# Design review: an antibody Fv against an L-shaped tail fiber protein

Target, the L-shaped tail fiber protein of an unclassified Yonginvirus (possibly one domain): MSILQHSKGATFNYVFDIPDTIGNGFFRKWKATAQIRKANNNLPSGMIAQLQCYWTNESTTKQLVLSHDLTDNWPVGLAEFDVLFESVDGQSMRSSIMPVQIVRGVTQR

Starting Fv: VH: QVQLQESGPGLVKPSETLSLTCTVSGYSLTYPGYWGWIRQPPGKGLEWIGSIDYQGKTYYNPSLKTRVTISVDTSKNQFSLKLSSVTAADTAVYYCARLYEYLNDRLGGKSLVLSIWGQGTMVTVSS VL: QSALTQPPSASGSPGQSVTISCTGTSSDVGGLESLSWYQQHPGKAPKLMIYEVDERPSGVPDRFSGSKSGNTASLTVSGLQAEDEADYYCSSEIAKATFVFGGGTKLTVL

This is the structural model for those sequences.
């Protein structure tokens, strides 16, 4: 089992699959927010980036794309991200934490 | 889940400053978000007073702008309303609210809506 | 005068449908693309019923529906029940984080 790797300077992309137990369209009109941070660092200085969130299909809400274009200045080391979903009436759901190893100029897989 | 609760004095003398606080639970005010104040004079309609975002940027009703100050205190997870030089016309129920940001498909951009309201607090301006 | 105009009252009998209108009177409200509706029972806080013209939060019964045509938005309450007796306000975001409300409509269930 390997940790996700990201070579700094490349576009960051991750496709988050919504579990099958959650029906199609469940997150329609929900706000999705994702941040990538240095591991175990919830201080303002631990913030690496706010990730863009968009669905591959807005009607089914089964695959959420997390992306960030400019990663040249991302710190090498262990980072992590998750997704927070929020409905207009204040309900919230949170994904599992995803670890990612940021590496210098090398893409492995 | 997000909850809002207004607090402050129920009686304010004319010419003084009305001061209210909204305590937010279930959401950190250090996170992106918008928050607002609305009032309703007895037997009358709703009036938006102003809004504030998590970075402290304020938006005020032009009719009240010279007398209103909204601020945020992230350490207490509260945002506040001050309305100066009050008169009897400022007697109202005051509500705090969360502004929910959504993608507006009809505009192709972001919009806000007053999604979660506090229970309201009555403020009477009287000698 | 508000940039959004509502009739001061509306009424219907149980089981019937009632429509409450909200008409834009200023360019500030545009084509009402951000129009929302709030229900308020006496002594209670307003509750969001409809946003973005016709989007319904999950906790709102589907007998509440919204629409618009031209400069007029409408809230329709079908299968009218006694508990629907309340004040109803329309509202629009006219600039970032800036709002106007209609004057409100008192719905009476006969």
């Amino acid at each position: 089992m390997s940790i996700l790797q990201h070579s700094k300077g490349a576009t960051f992309n991750y496709v988050f699959d919504i579990p099958d137990t959650i029906g199609n369209g469940f997150f329609r009109k929900w706000k999705a927010t994702a941040q990538i941070r240095k591991a175990n660092n919830n201080l303002p200085s631990g913030m690496i980036a706010q990730l863009q969130c968009y669905w591959t299909n807005e009607s089914t809400t089964k695959q959420l794309v997390l992306s960030h274009d400019l990663t040249d200045n991302w710190p090498v080391g262990l980072a992590e991200f998750d997704v927070l979903f929020e409905s207009v009436d204040g309900q919230s759901m949170r994904s599992s934490i995803m670890p990612v190893q940021i590496v210098r100029g090398v893409t492995q897989r | 889940q997000v909850q809002l609760q207004e607090s402050g004095p129920g009686l304010v003398k004319p010419s003084e400053t009305l001061s209210l606080t909204c305590t937010v639970s279930g959401y950190s005010l250090t996170y992106p978000g918008y928050w607002g104040w609305i009032r309703q004079p007895p037997g009358k309609g709703l009036e938006w007073i102003g809004s504030i975002d998590y970075q402290g940027k304020t938006y005020y009703n032009p009719s009240l702008k010279t007398r209103v100050t909204i601020s945020v205190d992230t350490s207490k997870n509260q945002f506040s309303l001050k309305l100066s030089s009050v008169t009897a016309a400022d007697t109202a129920v005051y509500y705090c609210a969360r502004l929910y940001e959504y993608l507006n498909d009809r505009l192709g951009g972001k919009s806000l809506v007053l999604s979660i309201w506090g229970q309201g607090t009555m403020v009477t301006v009287s000698s | 005068q508000s940039a959004l105009t509502q009739p001061p009252s509306a009424s219907g009998s149980p089981g019937q449908s009632v429509t409450i209108s909200c008409t834009g009177t200023s360019s500030d409200v545009g084509g009402l693309e951000s129009l929302s509706w709030y229900q308020q029972h006496p002594g209670k806080a307003p509750k969001l019923m409809i946003y973005e013209v016709d989007e319904r939060p999950s906790g709102v019964p589907d007998r509440f529906s919204g629409s618009k045509s031209g400069n007029t938005a409408s809230l329709t309450v079908s299968g009218l029940q006694a508990e629907d007796e309340a004040d109803y306000y329309c509202s629009s975001e006219i600039a970032k984080a800036t709002f106007v409300f209609g004057g409100g409509t008192k719905l009476t269930v006969l």

The site includes target loop residues Arg28, Lys29, Trp30, Glu58, Val88 and Asp89, and strand residues such as Lys31, Thr33, Gln35, Gln50, Glu86 and Ser87. Numbering is sequential along each chain. All structures and outcomes here are computed, with nothing measured at the bench. Each step mutates the parent, the best design so far.

## 1. Heavy-chain Y100E

Tyr100, in CDR-H3, hydrogen-bonds to the target backbone at Lys29, Lys31 and Glu86 and rests against Lys31, Ser87 and Val88. The prediction for Y100E is strongly unfavorable. No reliable pose emerges, probably because glutamate removes the ring and brings a charge near backbone carbonyls.

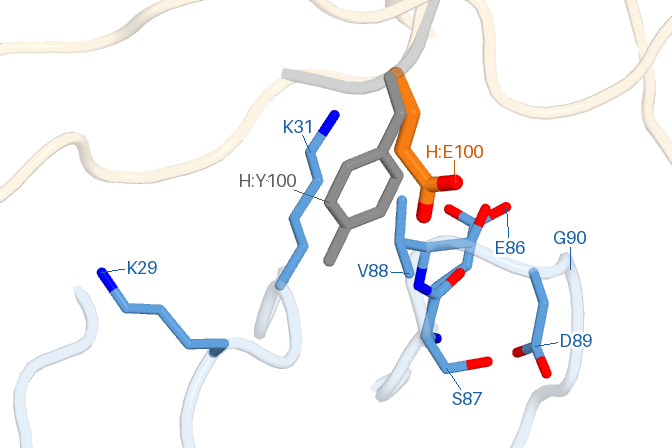
Heavy-chain Y100E overlaid on the parent's pose near target Lys29, Lys31 and Glu86 to Gly90, with the old side chain gray, the new orange and target residues blue. Only one of the repeated predictions is pictured each time, with dashes for its possible hydrogen bonds; a bond that most other predictions lack is treated as absent in the text.

## 2. Heavy-chain D105R

Asp105, in CDR-H3, forms a salt bridge with target Lys29. If tested, D105R should come out far behind the parent. Its placement is uncertain, plausibly because target Arg28 and Lys29 repel the arginine.

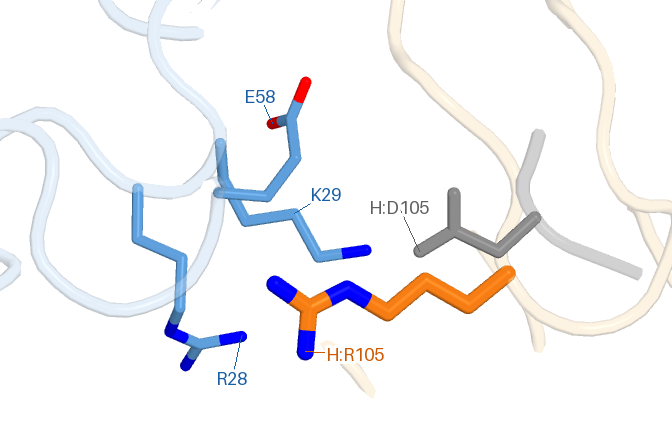
Heavy-chain D105R with target Arg28, Lys29 and Glu58.

## 3. Light-chain E52V

Glu52, in CDR-L2, also pairs with target Lys29. After E52V, the Fv is predicted to hold on much more loosely than the parent. It finds no dependable pose, suggesting that the lysine needs this acidic partner too.

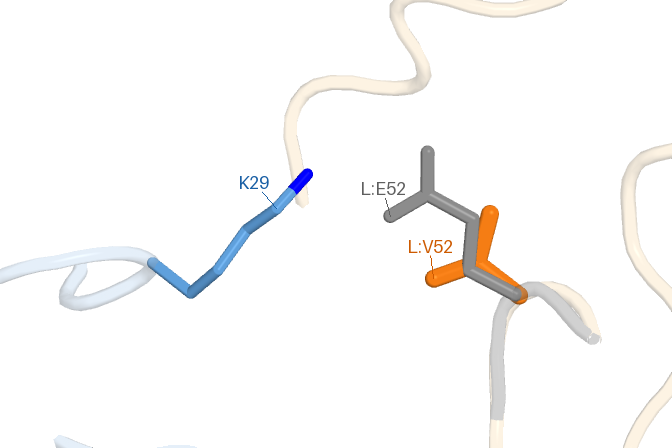
Light-chain E52V overlaid on the parent's pose beside target Lys29.

## 4. Heavy-chain L103F and I116H

In CDR-H3, Leu103 makes a backbone hydrogen bond to target Lys29, while Ile116 grazes target Val88, Asp89 and Gly90. For this variant, we'd expect much stronger binding, and it becomes the parent.

Phe103 keeps the bond and adds packing against target Glu58; His116 remains peripheral. Heavy-chain Tyr27 gains a hydrogen bond to target Lys31, heavy-chain Asp105 a salt bridge to Arg28, and light-chain Ser58 a backbone bond to Asp89, while heavy-chain Ser115 leaves Val88. The ring's broader surface may help, but neither mutation is tested alone.

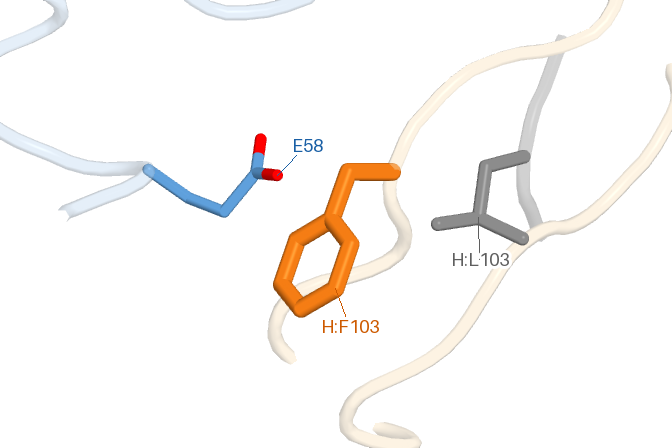
Heavy-chain L103F with target Glu58.

## 5. Heavy-chain Y100G

Tyr100 retains its earlier contacts and now also bonds to the backbone of target Val88. Y100G is computed to be highly unfavorable. No convincing complex forms; glycine presumably leaves a cavity and loosens the loop.

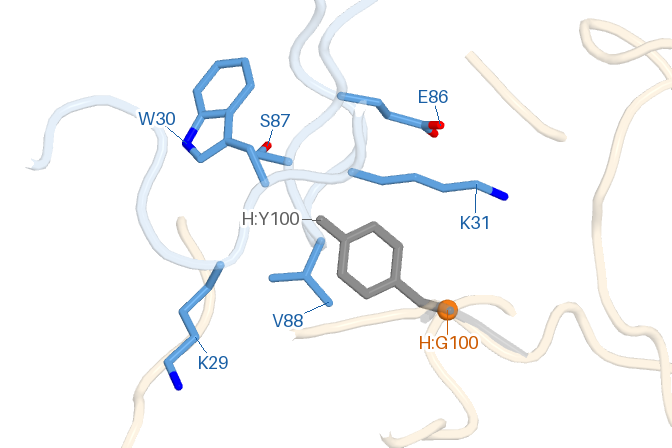
Heavy-chain Y100G overlaid on the parent's pose among target Lys29 to Lys31 and Glu86 to Val88.

## 6. Heavy-chain Y100L

The same tyrosine, bridging the target's Lys29 and Val88 segments, becomes leucine. In a test, Y100L should trail the parent badly. The pose is again unreliable, so hydrophobic bulk without a flat ring or a hydrogen-bond donor seems insufficient.

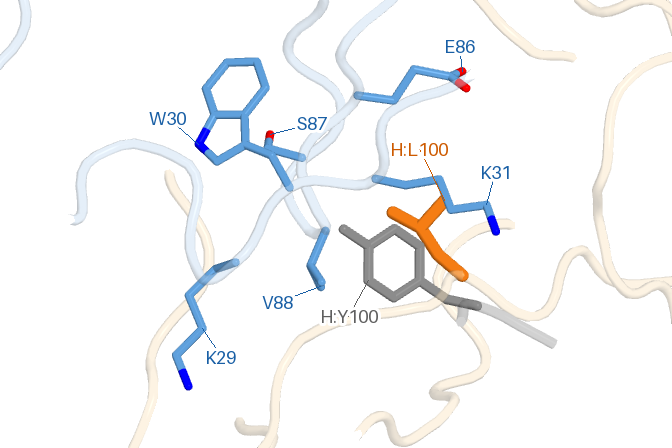
Heavy-chain Y100L among target Lys29 to Lys31 and Glu86 to Val88.

## 7. Heavy-chain Y100H

Histidine replaces Tyr100, with its packing and bonds to the target backbone. After Y100H, the Fv is predicted to grip more tightly, making this the new parent.

His100 bonds only to the backbone of target Lys29 but packs against Trp30 as well as Lys31, Ser87 and Val88. Heavy-chain Tyr27 and Tyr102 settle against target Glu86 and Lys29, respectively. A polar aromatic ring appears to be the requirement, and the smaller one may fit better.

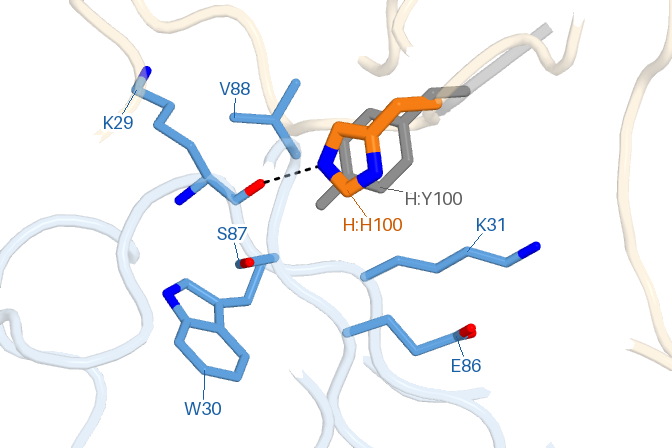
Heavy-chain Y100H among target Lys29 to Lys31 and Glu86 to Val88.

## 8. Heavy-chain P32T

Pro32, in CDR-H1, makes a backbone hydrogen bond to target Lys31 and touches Gln50. For P32T, we'd expect binding on par with the parent, which stays. Threonine keeps these contacts and adds hydrogen bonds to target Lys31 and Thr33, but heavy-chain Tyr27 loses its bond to Lys31. The changes may cancel.

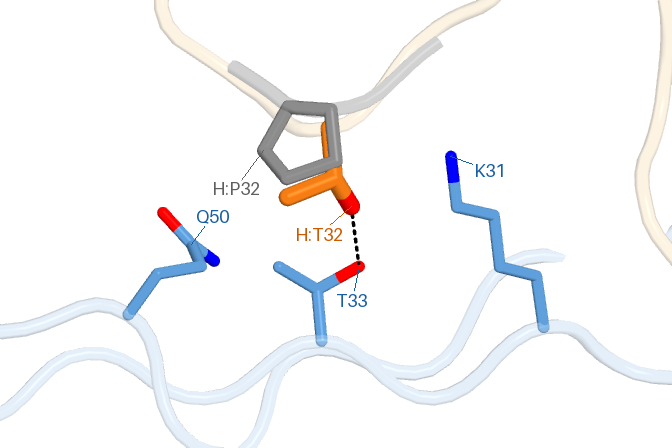
Heavy-chain P32T with target Lys31, Thr33 and Gln50.

## 9. Heavy-chain P32V and light-chain E55D

Pro32 sits by target Lys31 and Gln50; Glu55, in CDR-L2, forms a salt bridge with target Arg28 and leans on Lys29. Together the mutations have essentially no predicted effect and are not kept. Val32 adds packing on target Thr33, while the shorter Asp55 loses the bridge and only brushes Lys29. Either the bridge is dispensable or valine compensates.

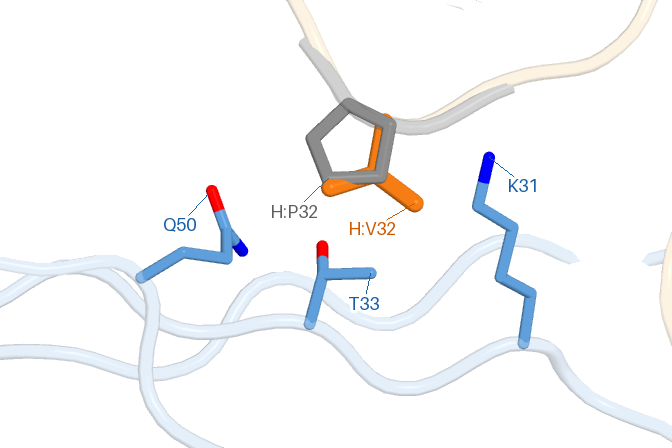
Heavy-chain P32V with target Lys31, Thr33 and Gln50.

## 10. Light-chain E55R

Glu55, the partner of target Arg28, becomes arginine. If tested, E55R should fall far behind the parent. Arg55 sits close to target Arg28 and Lys29; heavy-chain His100 loses its packing on Lys31, and light-chain Pro57 on Val88. Given step 9, repulsion is a likelier cause than the missing bridge alone.

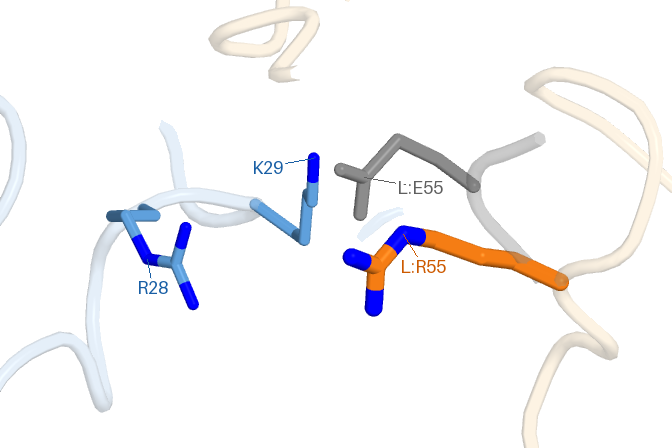
Light-chain E55R with target Arg28 and Lys29.

## 11. Heavy-chain F103W and light-chain P57S

Phe103 lies against target Glu58, and Pro57, in CDR-L2, against target Val88. After both mutations, the predicted hold is much looser than the parent's. Trp103 keeps phenylalanine's contacts, but Ser57 scarcely reaches Val88. Light-chain Ser58 loses its backbone bond to target Asp89, and heavy-chain His100 its packing on Lys31. Losing proline's nonpolar ring could be responsible, though tryptophan's bulk cannot be excluded.

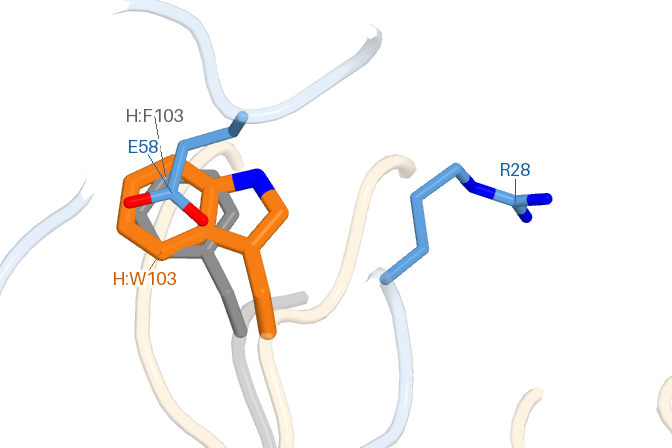
Heavy-chain F103W with target Arg28 and Glu58.

## 12. Heavy-chain Y102L

Tyr102, in CDR-H3, rests on target Lys29. For Y102L, we'd expect far weaker binding than the parent's. Leucine still touches Lys29, but light-chain Glu55 and Pro57 lose their hold on target Arg28 and Val88, respectively. The local contacts don't explain the drop; the ring may brace neighboring loops.

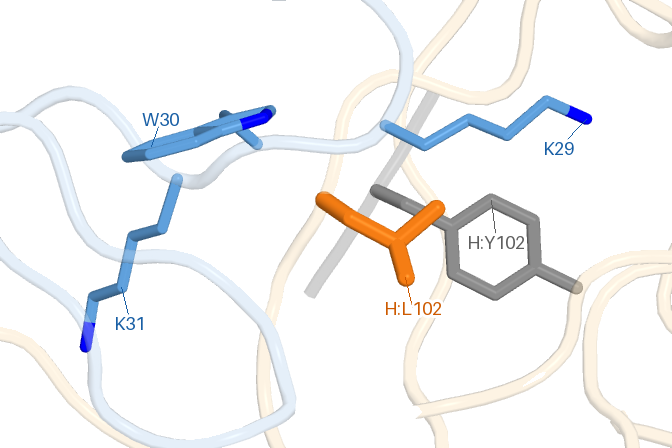
Heavy-chain Y102L with target Lys29, Trp30 and Lys31.

## 13. Light-chain Y51S

Framework residue Tyr51 packs against target Lys29 and Val88. Y51S is modelled as very unfavorable. Serine makes no consistent contact and the pose moves, suggesting that the large ring helps seat the Fv.

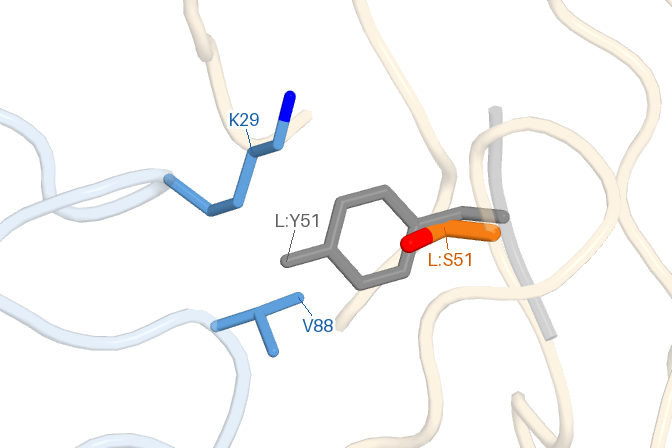
Light-chain Y51S with target Lys29 and Val88.

## 14. Heavy-chain Y31R

Tyr31, in CDR-H1, touches target Gln35. If tested, Y31R should come out level with the parent, which stays. Arginine instead hydrogen-bonds to target Thr33, which heavy-chain Pro32 now also touches, apparently an even trade.

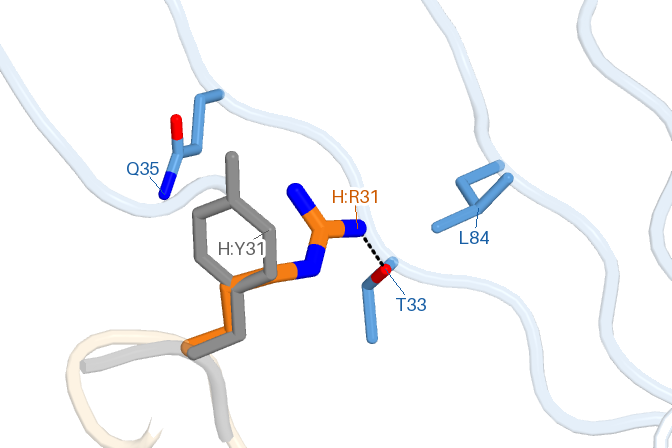
Heavy-chain Y31R with target Thr33, Gln35 and Leu84.

## 15. Heavy-chain F103Y

Phe103 bonds through its backbone to target Lys29 and packs on Glu58. After F103Y, the Fv is predicted to hold about as tightly as the parent, so phenylalanine remains. The contacts are unchanged, and the hydroxyl seems to add nothing.

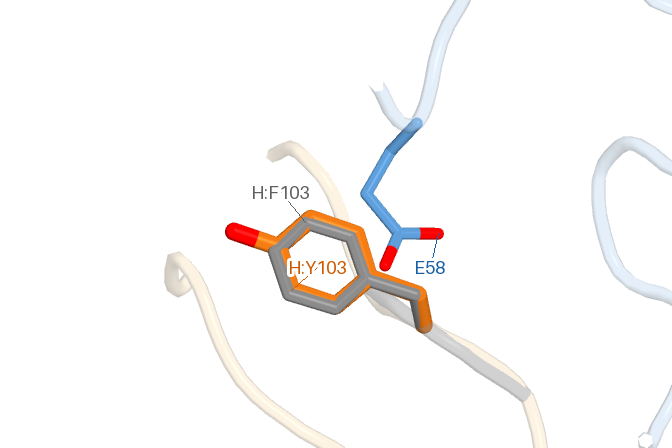
Heavy-chain F103Y with target Glu58.

## 16. Heavy-chain D105E

Asp105 pairs with target Arg28 and Lys29. For D105E, we'd expect binding comparable to the parent's, and aspartate stays. Glutamate keeps both salt bridges and hydrogen-bonds to target Ser59, while heavy-chain Tyr31 leaves Gln35. Charge seems to matter more than length here.

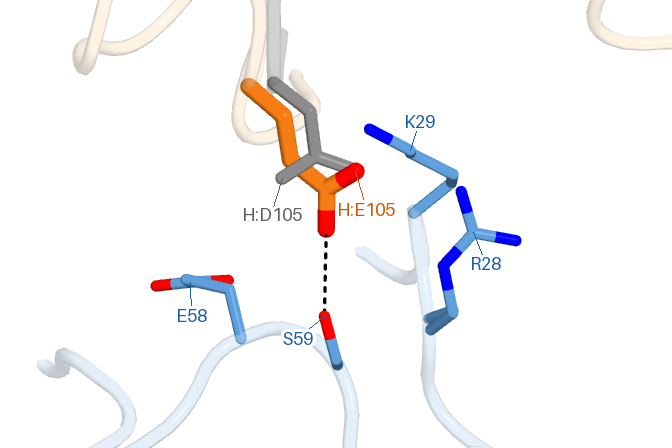
Heavy-chain D105E with target Arg28, Lys29, Glu58 and Ser59.

## 17. Heavy-chain G33K

Gly33, in CDR-H1, makes only glancing contact with target Lys31. G33K is predicted to be favorable and is carried forward. Lys33 forms a salt bridge with target Glu86, the likely source of the gain. Heavy-chain Tyr31 shifts from target Gln35 to bond with Glu86, and heavy-chain Glu101 packs against Lys31, although heavy-chain Tyr27 and Pro32 lose their bonds to that lysine.

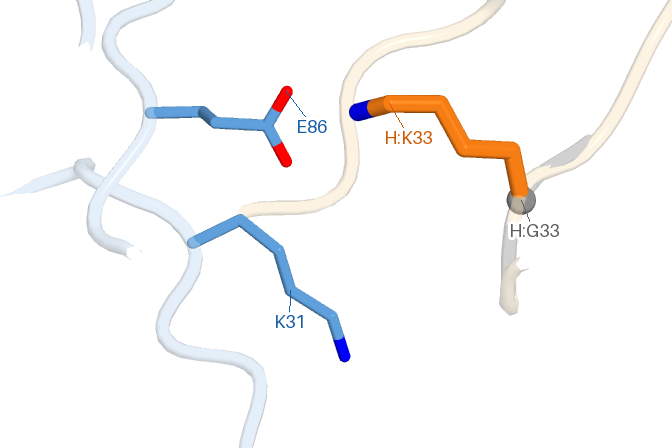
Heavy-chain G33K with target Lys31 and Glu86.

## The resulting design

The best design carries heavy-chain G33K, Y100H, L103F and I116H. Its interface is confidently modelled, and its predicted binding is far stronger than the starting Fv's.

Final Fv: VH: QVQLQESGPGLVKPSETLSLTCTVSGYSLTYPKYWGWIRQPPGKGLEWIGSIDYQGKTYYNPSLKTRVTISVDTSKNQFSLKLSSVTAADTAVYYCARLHEYFNDRLGGKSLVLSHWGQGTMVTVSS VL: QSALTQPPSASGSPGQSVTISCTGTSSDVGGLESLSWYQQHPGKAPKLMIYEVDERPSGVPDRFSGSKSGNTASLTVSGLQAEDEADYYCSSEIAKATFVFGGGTKLTVL

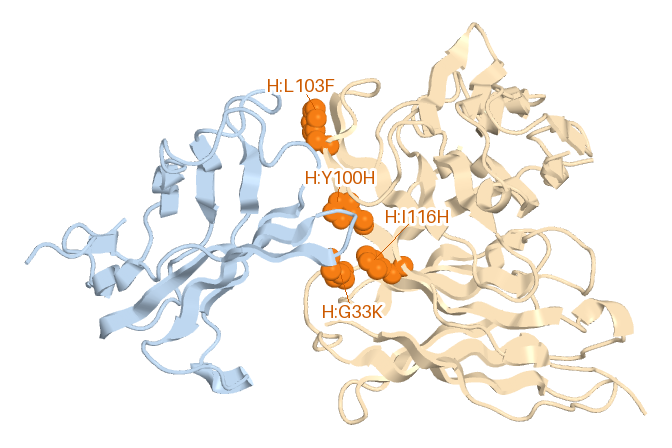
The final complex, with the target pale blue, the Fv pale orange and side chains that differ from the start as orange spheres.

## What this target wants

The predictions favor acidic partners around target Arg28 and Lys29: glutamate at light-chain 52 and either aspartate or glutamate at heavy-chain 105. Target Glu86 suits a lysine at heavy-chain 33.

Between target Lys29 and Val88, they favor a polar aromatic ring at heavy-chain 100, histidine over tyrosine, supported by tyrosines at heavy-chain 102 and light-chain 51. Phenylalanine and tyrosine serve equally at heavy-chain 103, against target Glu58. Light-chain Pro57 is worth keeping beside target Val88, though its role is not isolated. Heavy-chain 31 and 32 appear tolerant.

The modelling argues against arginine at heavy-chain 105 or light-chain 55, removing the charge at light-chain 52, and non-aromatic replacements at heavy-chain 100, heavy-chain 102 or light-chain 51.